# Redesigning a nanobody against a BolA family protein

The target was a BolA protein family transcriptional regulator from Burkholderiales. Its site centered on a helical face carrying R62, V63, H66, R67 and Y70, followed by Q74, I77 and D78, beside a strand running from A83 to I88.

Target sequence: MNTLAITAPNMEQRLREKLTPTALQVLDESHAHDGHAGANGTGFGTHFRVRIASPMFTGLPRVRQHRLVYDALQEFIDRGAHAIAIEIL

Starting binder, a 124-residue nanobody: EVQLVESGGGLVQPGGSLRLSCAASGRTFSVIKKGWYRQAPGKGRELVAGIRVESGSTGYADSVKGRFTISRDNAKNTLYLQMNSLRPEDTAVYYCAFLTVDYSDTTALFKFYWGQGTLVTVSS

Here is the predicted structure of the unmutated complex.
Amino acid sequence: MNTLAITAPNMEQRLREKLTPTALQVLDESHAHDGHAGANGTGFGTHFRVRIASPMFTGLPRVRQHRLVYDALQEFIDRGAHAIAIEIL
Amino acid sequence: EVQLVESGGGLVQPGGSLRLSCAASGRTFSVIKKGWYRQAPGKGRELVAGIRVESGSTGYADSVKGRFTISRDNAKNTLYLQMNSLRPEDTAVYYCAFLTVDYSDTTALFKFYWGQGTLVTVSS
């Protein structure tokens, strides 16, 4: 993780390292939740959307595909990302 | 729509013990993980202890292993943290957090709910 920041670029880097995606987009949607209690950290986003396809999903049920993505992002979730929407492409 | 209220914080001497409680209300059926976090003044929030709802498996930060115990009472919808052998460096605001997941066709939404925190001060 690049200096403890919960950011879309840092999450993209982690996902590329862990899941070798064939398509990847991480969107910081924190601005859509202005005034949200979790949005007050310097340098930290609180709401993200991940759109991803990966060869590692092949043969897995949808729930297990989401779990792979969730597990890859566990450090960001544990550091206070408030909400992550994971969309399998 | 999960509401969490922590209690049990206070001032305690080094070597002492405290038990934190987290009362949960609202729609808790989609909760998959429950945990305690803490934030010391001027520092980031860190995970202290967690429990996975389905398996009951627990995990702890290295700094608290052997001293802190997470537990739950499902009938009372309450999460606990037993803190023993407290040290000044354990001084922090402690937060209860529940992680929910909601699935749709291609999307899973993982969302944390947080309490307001309870202050623990360890000082002589």

The structures and binding effects described here, however plausible, were computed and never measured. Numbering is sequential along each chain, with no antibody scheme.

Initially, the binder's CDR3 ran along the target strand, with residues 106, 108, 110 and 112 pairing backbone to backbone with target I88, I86, I84 and H82. Each mutant was built on, and compared with, the best design so far, the incumbent.

## The charged edges of the site

Variant K33T/T107E showed a predicted loss in affinity. No reliable pose emerged. In CDR1, K33 had formed a salt bridge with target D78, which threonine cannot do. In CDR3, T107 had only grazed the target, but glutamate there would sit near target E87. Either substitution could have been responsible.

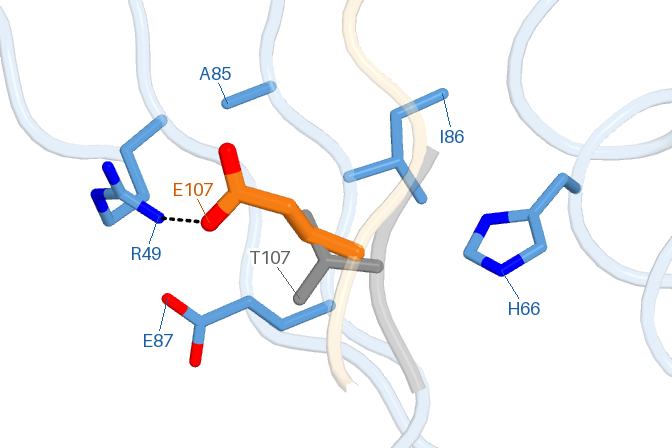
T107E beside target R49, H66 and A85 to E87, with the old side chain gray, the new one orange and target residues blue. In every panel, a dashed line is a polar contact in that particular model; the description keeps to bonds found in a majority of the models.

R52K/T107D was predicted to be unfavorable for binding, and its placement was uncertain. In CDR2, R52 had sat close to the like charge of target R67. Lysine would preserve that repulsion, while aspartate might add another with target E87.

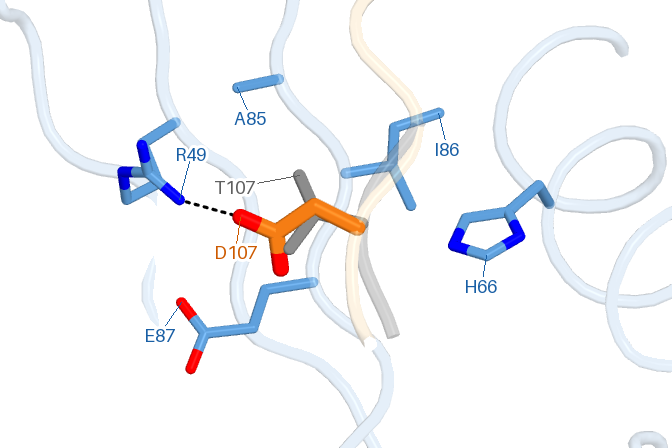
T107D with target R49, H66 and A85 to E87.

For R52Y/F112P, the call was that predicted binding went up. Y52 packed against target R67 and hydrogen bonded to target D71, plausibly replacing repulsion with attraction. P112 kept the contact with target I77 but, lacking a backbone NH, lost the pairing with H82. Elsewhere, binder Y37 gained a hydrogen bond to target D78, and binder D105 lost one to target R62. The pair became the incumbent.

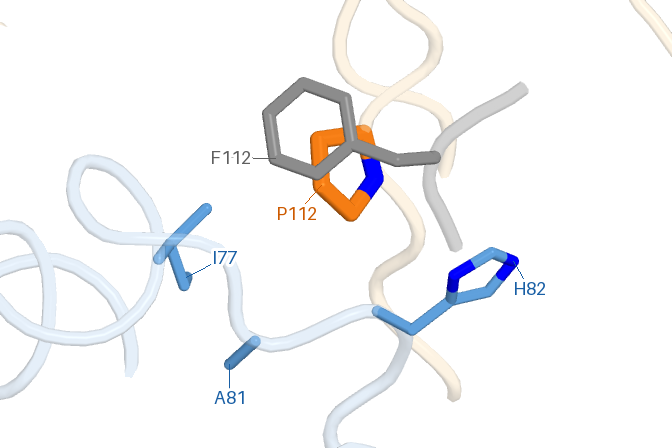
F112P with target I77, A81 and H82.

## CDR3 and its neighboring loops

Variant Y103F/K111L brought a large computed loss in affinity. F103 packed on target V63 and H66 just as tyrosine had, and L111 touched target H82 as well as A83. A hydroxyl and a positive charge were gone, but the contacts did not explain the drop.

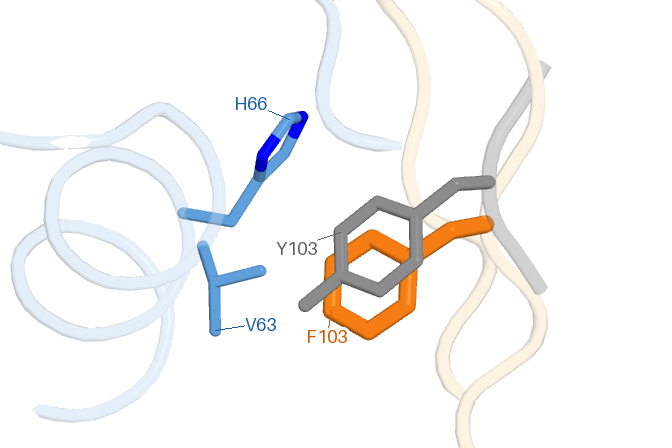
Y103F with target V63 and H66.

K33S/P112F was strongly unfavorable for modelled binding, leaving no dependable pose. In the incumbent, K33 hydrogen bonded to target Q74 and P112 packed on target I77. Since the starting design had accommodated F112, suspicion fell more on serine's short reach, though it was not tested alone.

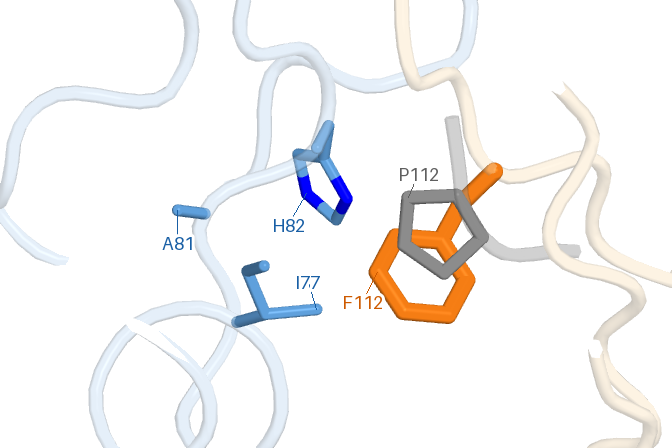
P112F with target I77, A81 and H82.

With Y52R/L109G, predicted binding fell sharply. The binder could not be placed with confidence. Arginine would restore the like charge near target R67 and give up tyrosine's bond to D71. Glycine removed the side chain that had covered target A85 and may have loosened the CDR3 strand.

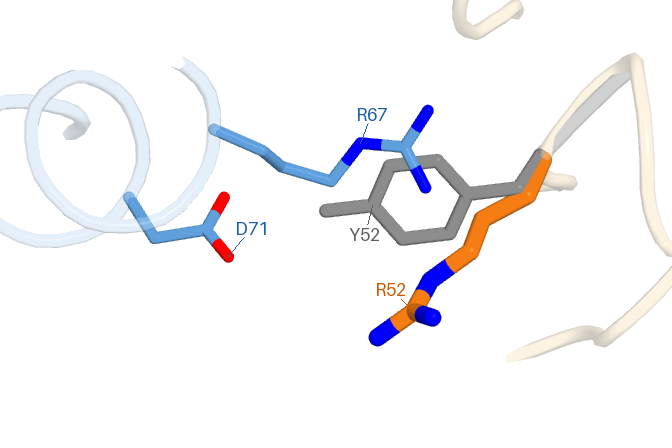
Y52R with target R67 and D71, the variant laid onto the earlier design's pose.

Variant T107N/P112V gave a predicted loss in affinity. N107 packed on target E87, and V112 held target I77 while restoring backbone pairing with H82. However, binder K33 lost target Q74, and binder Y52 lost R67 and D71. Local gains in CDR3 apparently came at the other loops' expense.

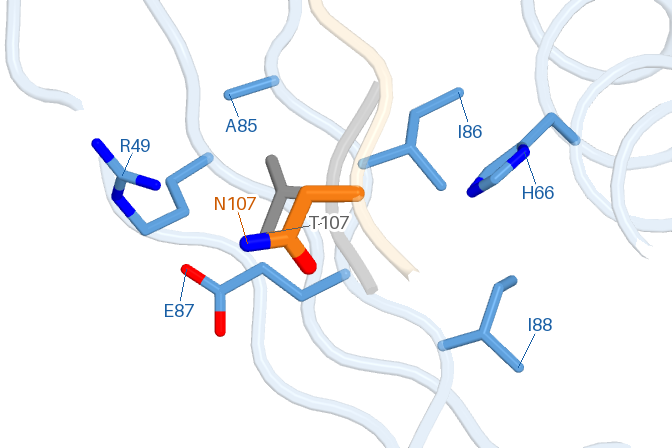
T107N with target R49, H66 and A85 to I88.

## The backbone pairing along the target strand

T106P/P112S was predicted to favor binding. P106 retained threonine's backbone bonds to target H66 and I88, and its ring may have stiffened the loop. S112 gave up packing on target I77 but paired with H82 and hydrogen bonded to the A81 backbone. Binder D105 also gained a salt bridge with target R62, and binder I32 packed on target Y70. Both substitutions were carried forward.

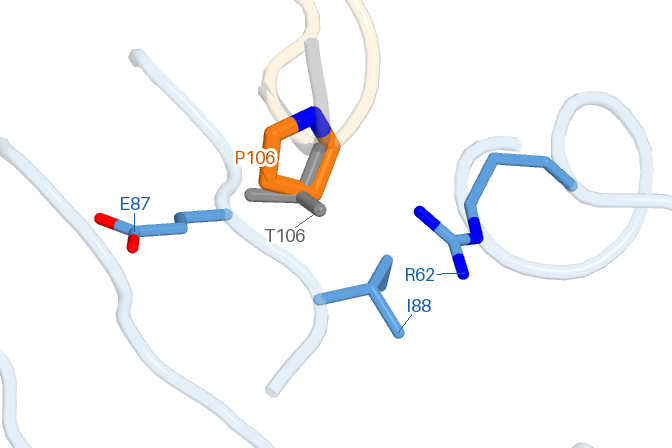
T106P with target R62, E87 and I88.

For F110V/S112W, modelled binding was up. The smaller V110, a good strand former, kept target Y70 and the I84 pairing while releasing H66 and I86. W112 packed on target I77 and H82, bonded to the I77 backbone and kept the H82 pairing, apparently combining burial with hydrogen bonding. Binder K33 regained its salt bridge with target D78, while binder Y37 shifted to the D78 backbone and target F44. This mutant became the incumbent.

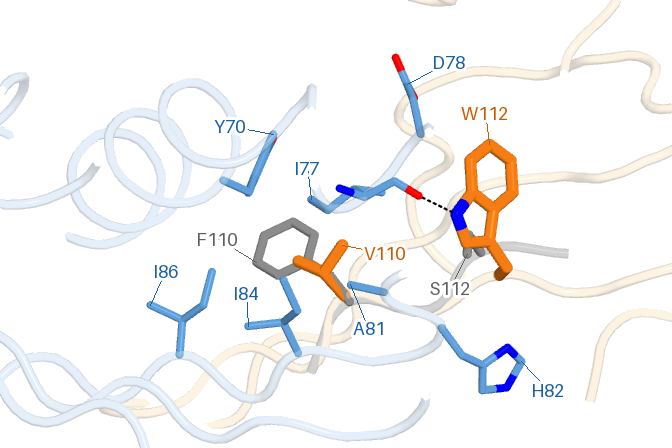
F110V and S112W with target Y70, I77, D78, A81, H82, I84 and I86.

Variant E54W/T107K produced a large predicted loss in affinity, with no trustworthy pose. In CDR2, E54 had formed a salt bridge with target R67, which tryptophan could not replace. Lysine at the lightly engaged position 107 might have suited target E87, but R49 was nearby too.

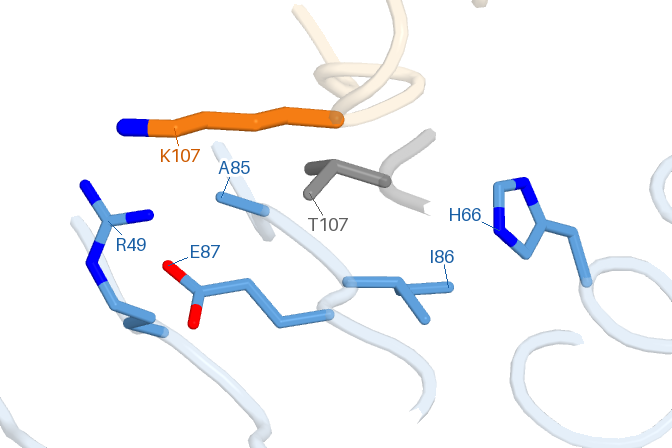
T107K with target R49, H66 and A85 to E87.

L99V/A108S was computed to be very unfavorable for binding, and no convincing complex formed. In CDR3, L99 had packed on target I77, while A108 lay against target H66 and paired with I86. Valine may have fallen short, and serine's hydroxyl may have fitted poorly in a close packing site.

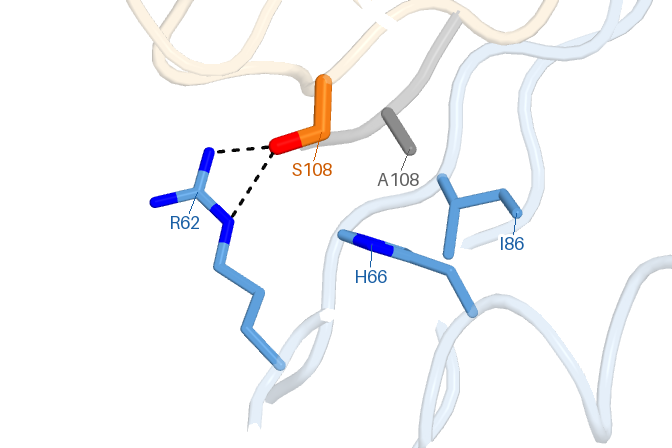
A108S with target R62, H66 and I86.

The call for T107F/V110Y was a steep fall in predicted binding. The pose was unresolved. T107 had made only glancing contact, whereas V110 had packed on target Y70. Phenylalanine had fitted at 110 earlier, so size alone was a weak explanation. The added hydroxyl, crowding with binder W112, or F107 could each have mattered.

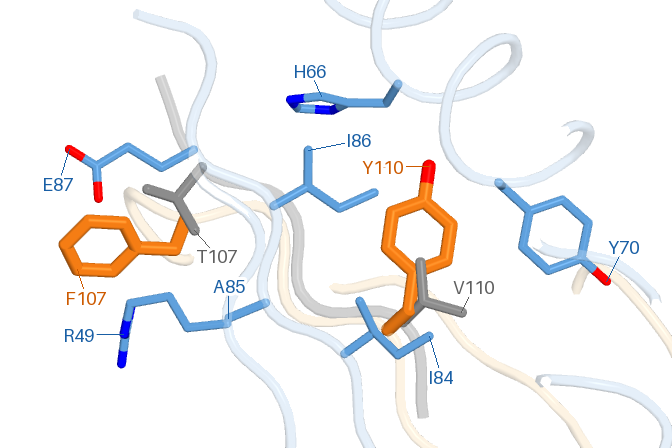
V110Y and T107F with target R49, H66, Y70 and I84 to E87.

## The CDR3 turn near target R62 and H66

Variant D105W/T107L showed essentially no change in predicted affinity. W105 traded the salt bridge with target R62 for packing on R62, H66 and I88, and L107 packed on target E87. Binder R45 lost contact with target T42. The new packing seemed only to offset the losses, and the incumbent stayed.

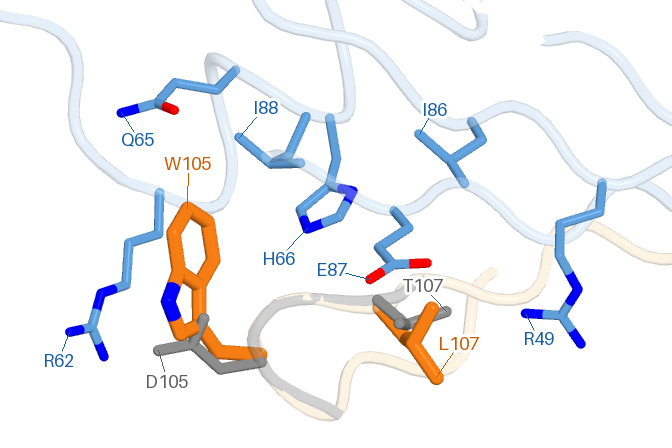
T107L and D105W with target R49, R62, Q65, H66 and I86 to I88.

V101Y/P106D was about neutral for modelled binding. V101 had scarcely reached target Y70, whereas Y101 packed on V63, H66 and Y70 and hydrogen bonded to H66. D106 lost proline's backbone bonds to target H66 and I88, and the salt bridge from binder D105 disappeared. These effects may have cancelled, and neither substitution was kept.

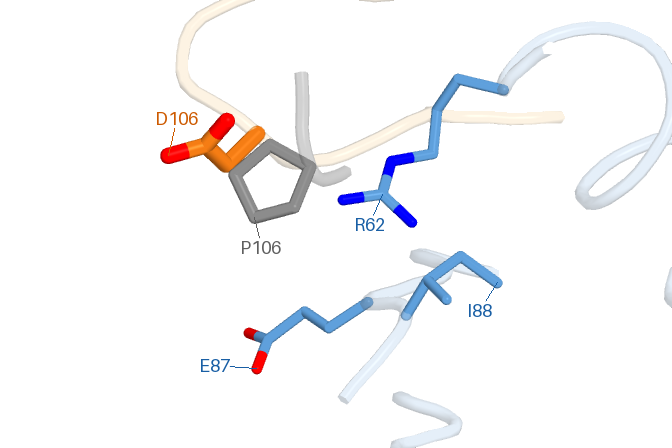
P106D with target R62, E87 and I88.

For T107I/L109F, predicted binding was flat. I107 added packing on target A85 and E87, and F109 covered A85 as leucine had. This face of the CDR3 strand seemed to accept extra hydrophobic bulk without rewarding it, so the incumbent remained.

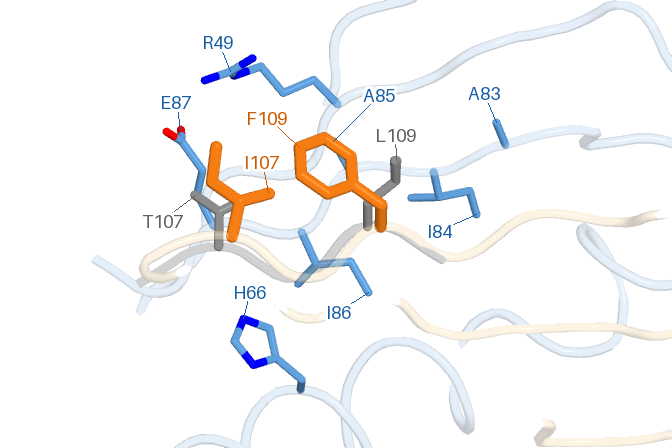
T107I and L109F with target R49, H66 and A83 to E87.

Variant L99V/P106N came with a large predicted loss in affinity. V99 nearly lost touch with target I77, although N106 kept the backbone bonds to target H66 and I88. A few contacts appeared elsewhere, but the binder lost its salt bridge to target R62 and framework packing on target T42 and F44. This second drop with L99V suggested, without proving, that leucine's reach mattered.

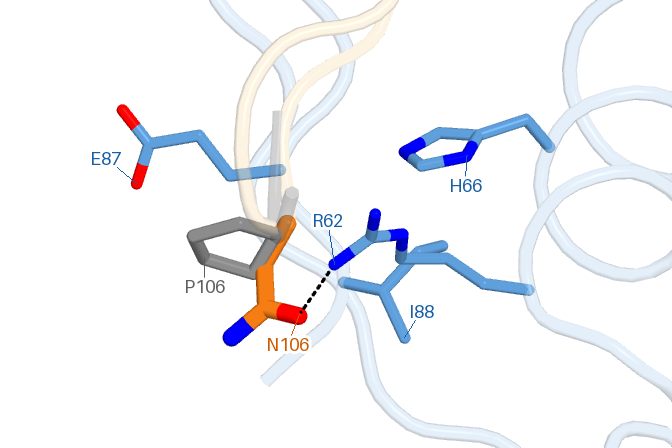
P106N with target R62, H66, E87 and I88.

P106T/A108Y was predicted to be strongly unfavorable for binding. Y108 reached target V63 as well as H66 and stayed paired with I86, but T106 lost the bonds to H66 and I88. Binder Y103 also came off target V63, and framework contacts loosened. Threonine had made those bonds in earlier designs, so the bulky Y108 probably pushed the turn away.

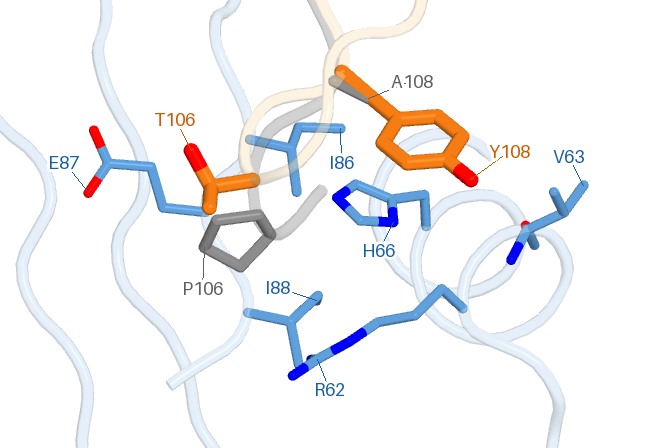
A108Y and P106T with target R62, V63, H66 and I86 to I88.

## The helical face from target V63 to D78

With Y103M/V110W, computed binding was far down, and no credible pose remained. Methionine replaced the ring that had lain on target V63 and H66, while tryptophan may have overfilled valine's place against target Y70. Their effects could not be separated.

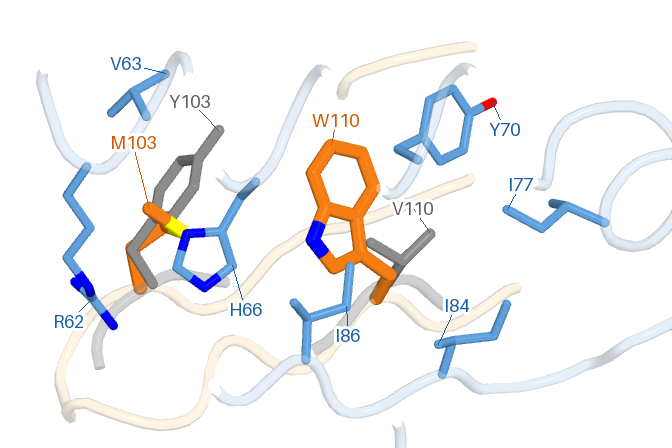
V110W and Y103M with target R62, V63, H66, Y70, I77, I84 and I86.

Variant K33S/Y52R showed a large loss in predicted affinity and could not be positioned reliably. Serine removed the salt bridge with target D78. Y52 by then only brushed target Q74, but arginine may have brought unwelcome positive charge back toward target R67.

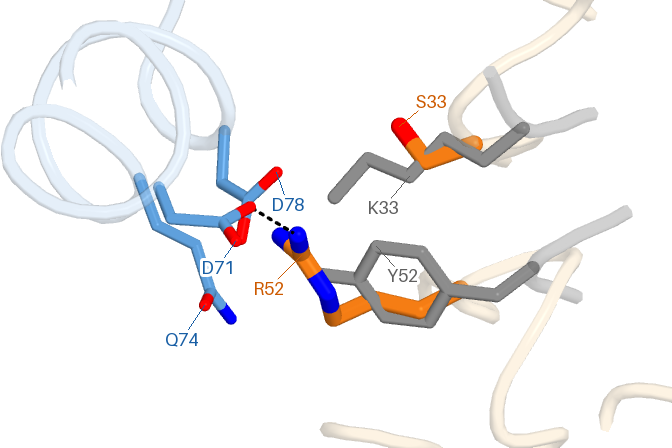
Y52R and K33S with target D71, Q74 and D78.

## What this target wants

The best design carried R52Y, T106P, F110V and F112W. Its modelled interface was confident, and its predicted binding was far better than the starting design's.

Final sequence: EVQLVESGGGLVQPGGSLRLSCAASGRTFSVIKKGWYRQAPGKGRELVAGIYVESGSTGYADSVKGRFTISRDNAKNTLYLQMNSLRPEDTAVYYCAFLTVDYSDPTALVKWYWGQGTLVTVSS

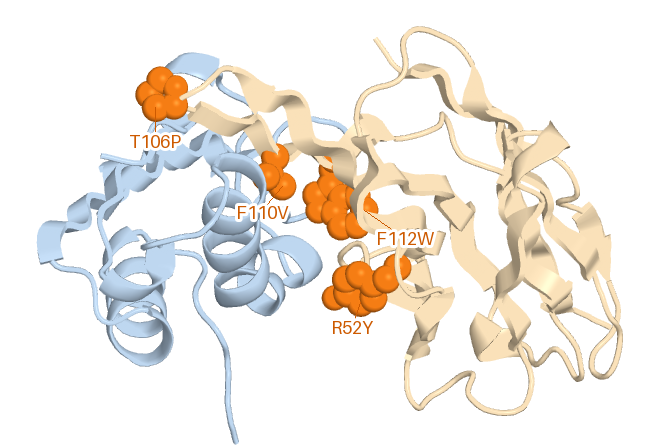
The whole final complex, with the target pale blue, the binder pale orange and side chains that differ from the start as orange spheres.

The predictions favored a CDR3 paired along the target strand through binder positions 106, 108, 110 and 112. The preferred side chains were proline at 106, small alanine at 108 against target H66, compact valine at 110 against Y70, and tryptophan at 112 over I77 and H82. Binder L99 supplied hydrophobic reach to target I77, and binder Y103 covered target V63 and H66.

Around that core, they favored complementary charges: binder K33 for target D78, E54 for R67 and D105 for R62, although the last was exchangeable for packing. Uncharged tyrosine was preferred at binder 52, while binder 107 and 109 tolerated some hydrophobic substitutions.

The predictions argued against shortening binder K33 or L99, replacing Y103 or A108, and putting positive charge at 52, either charge at 107, or tyrosine or tryptophan at 110. Because every substitution came with a partner, these preferences remained inferences from pairs.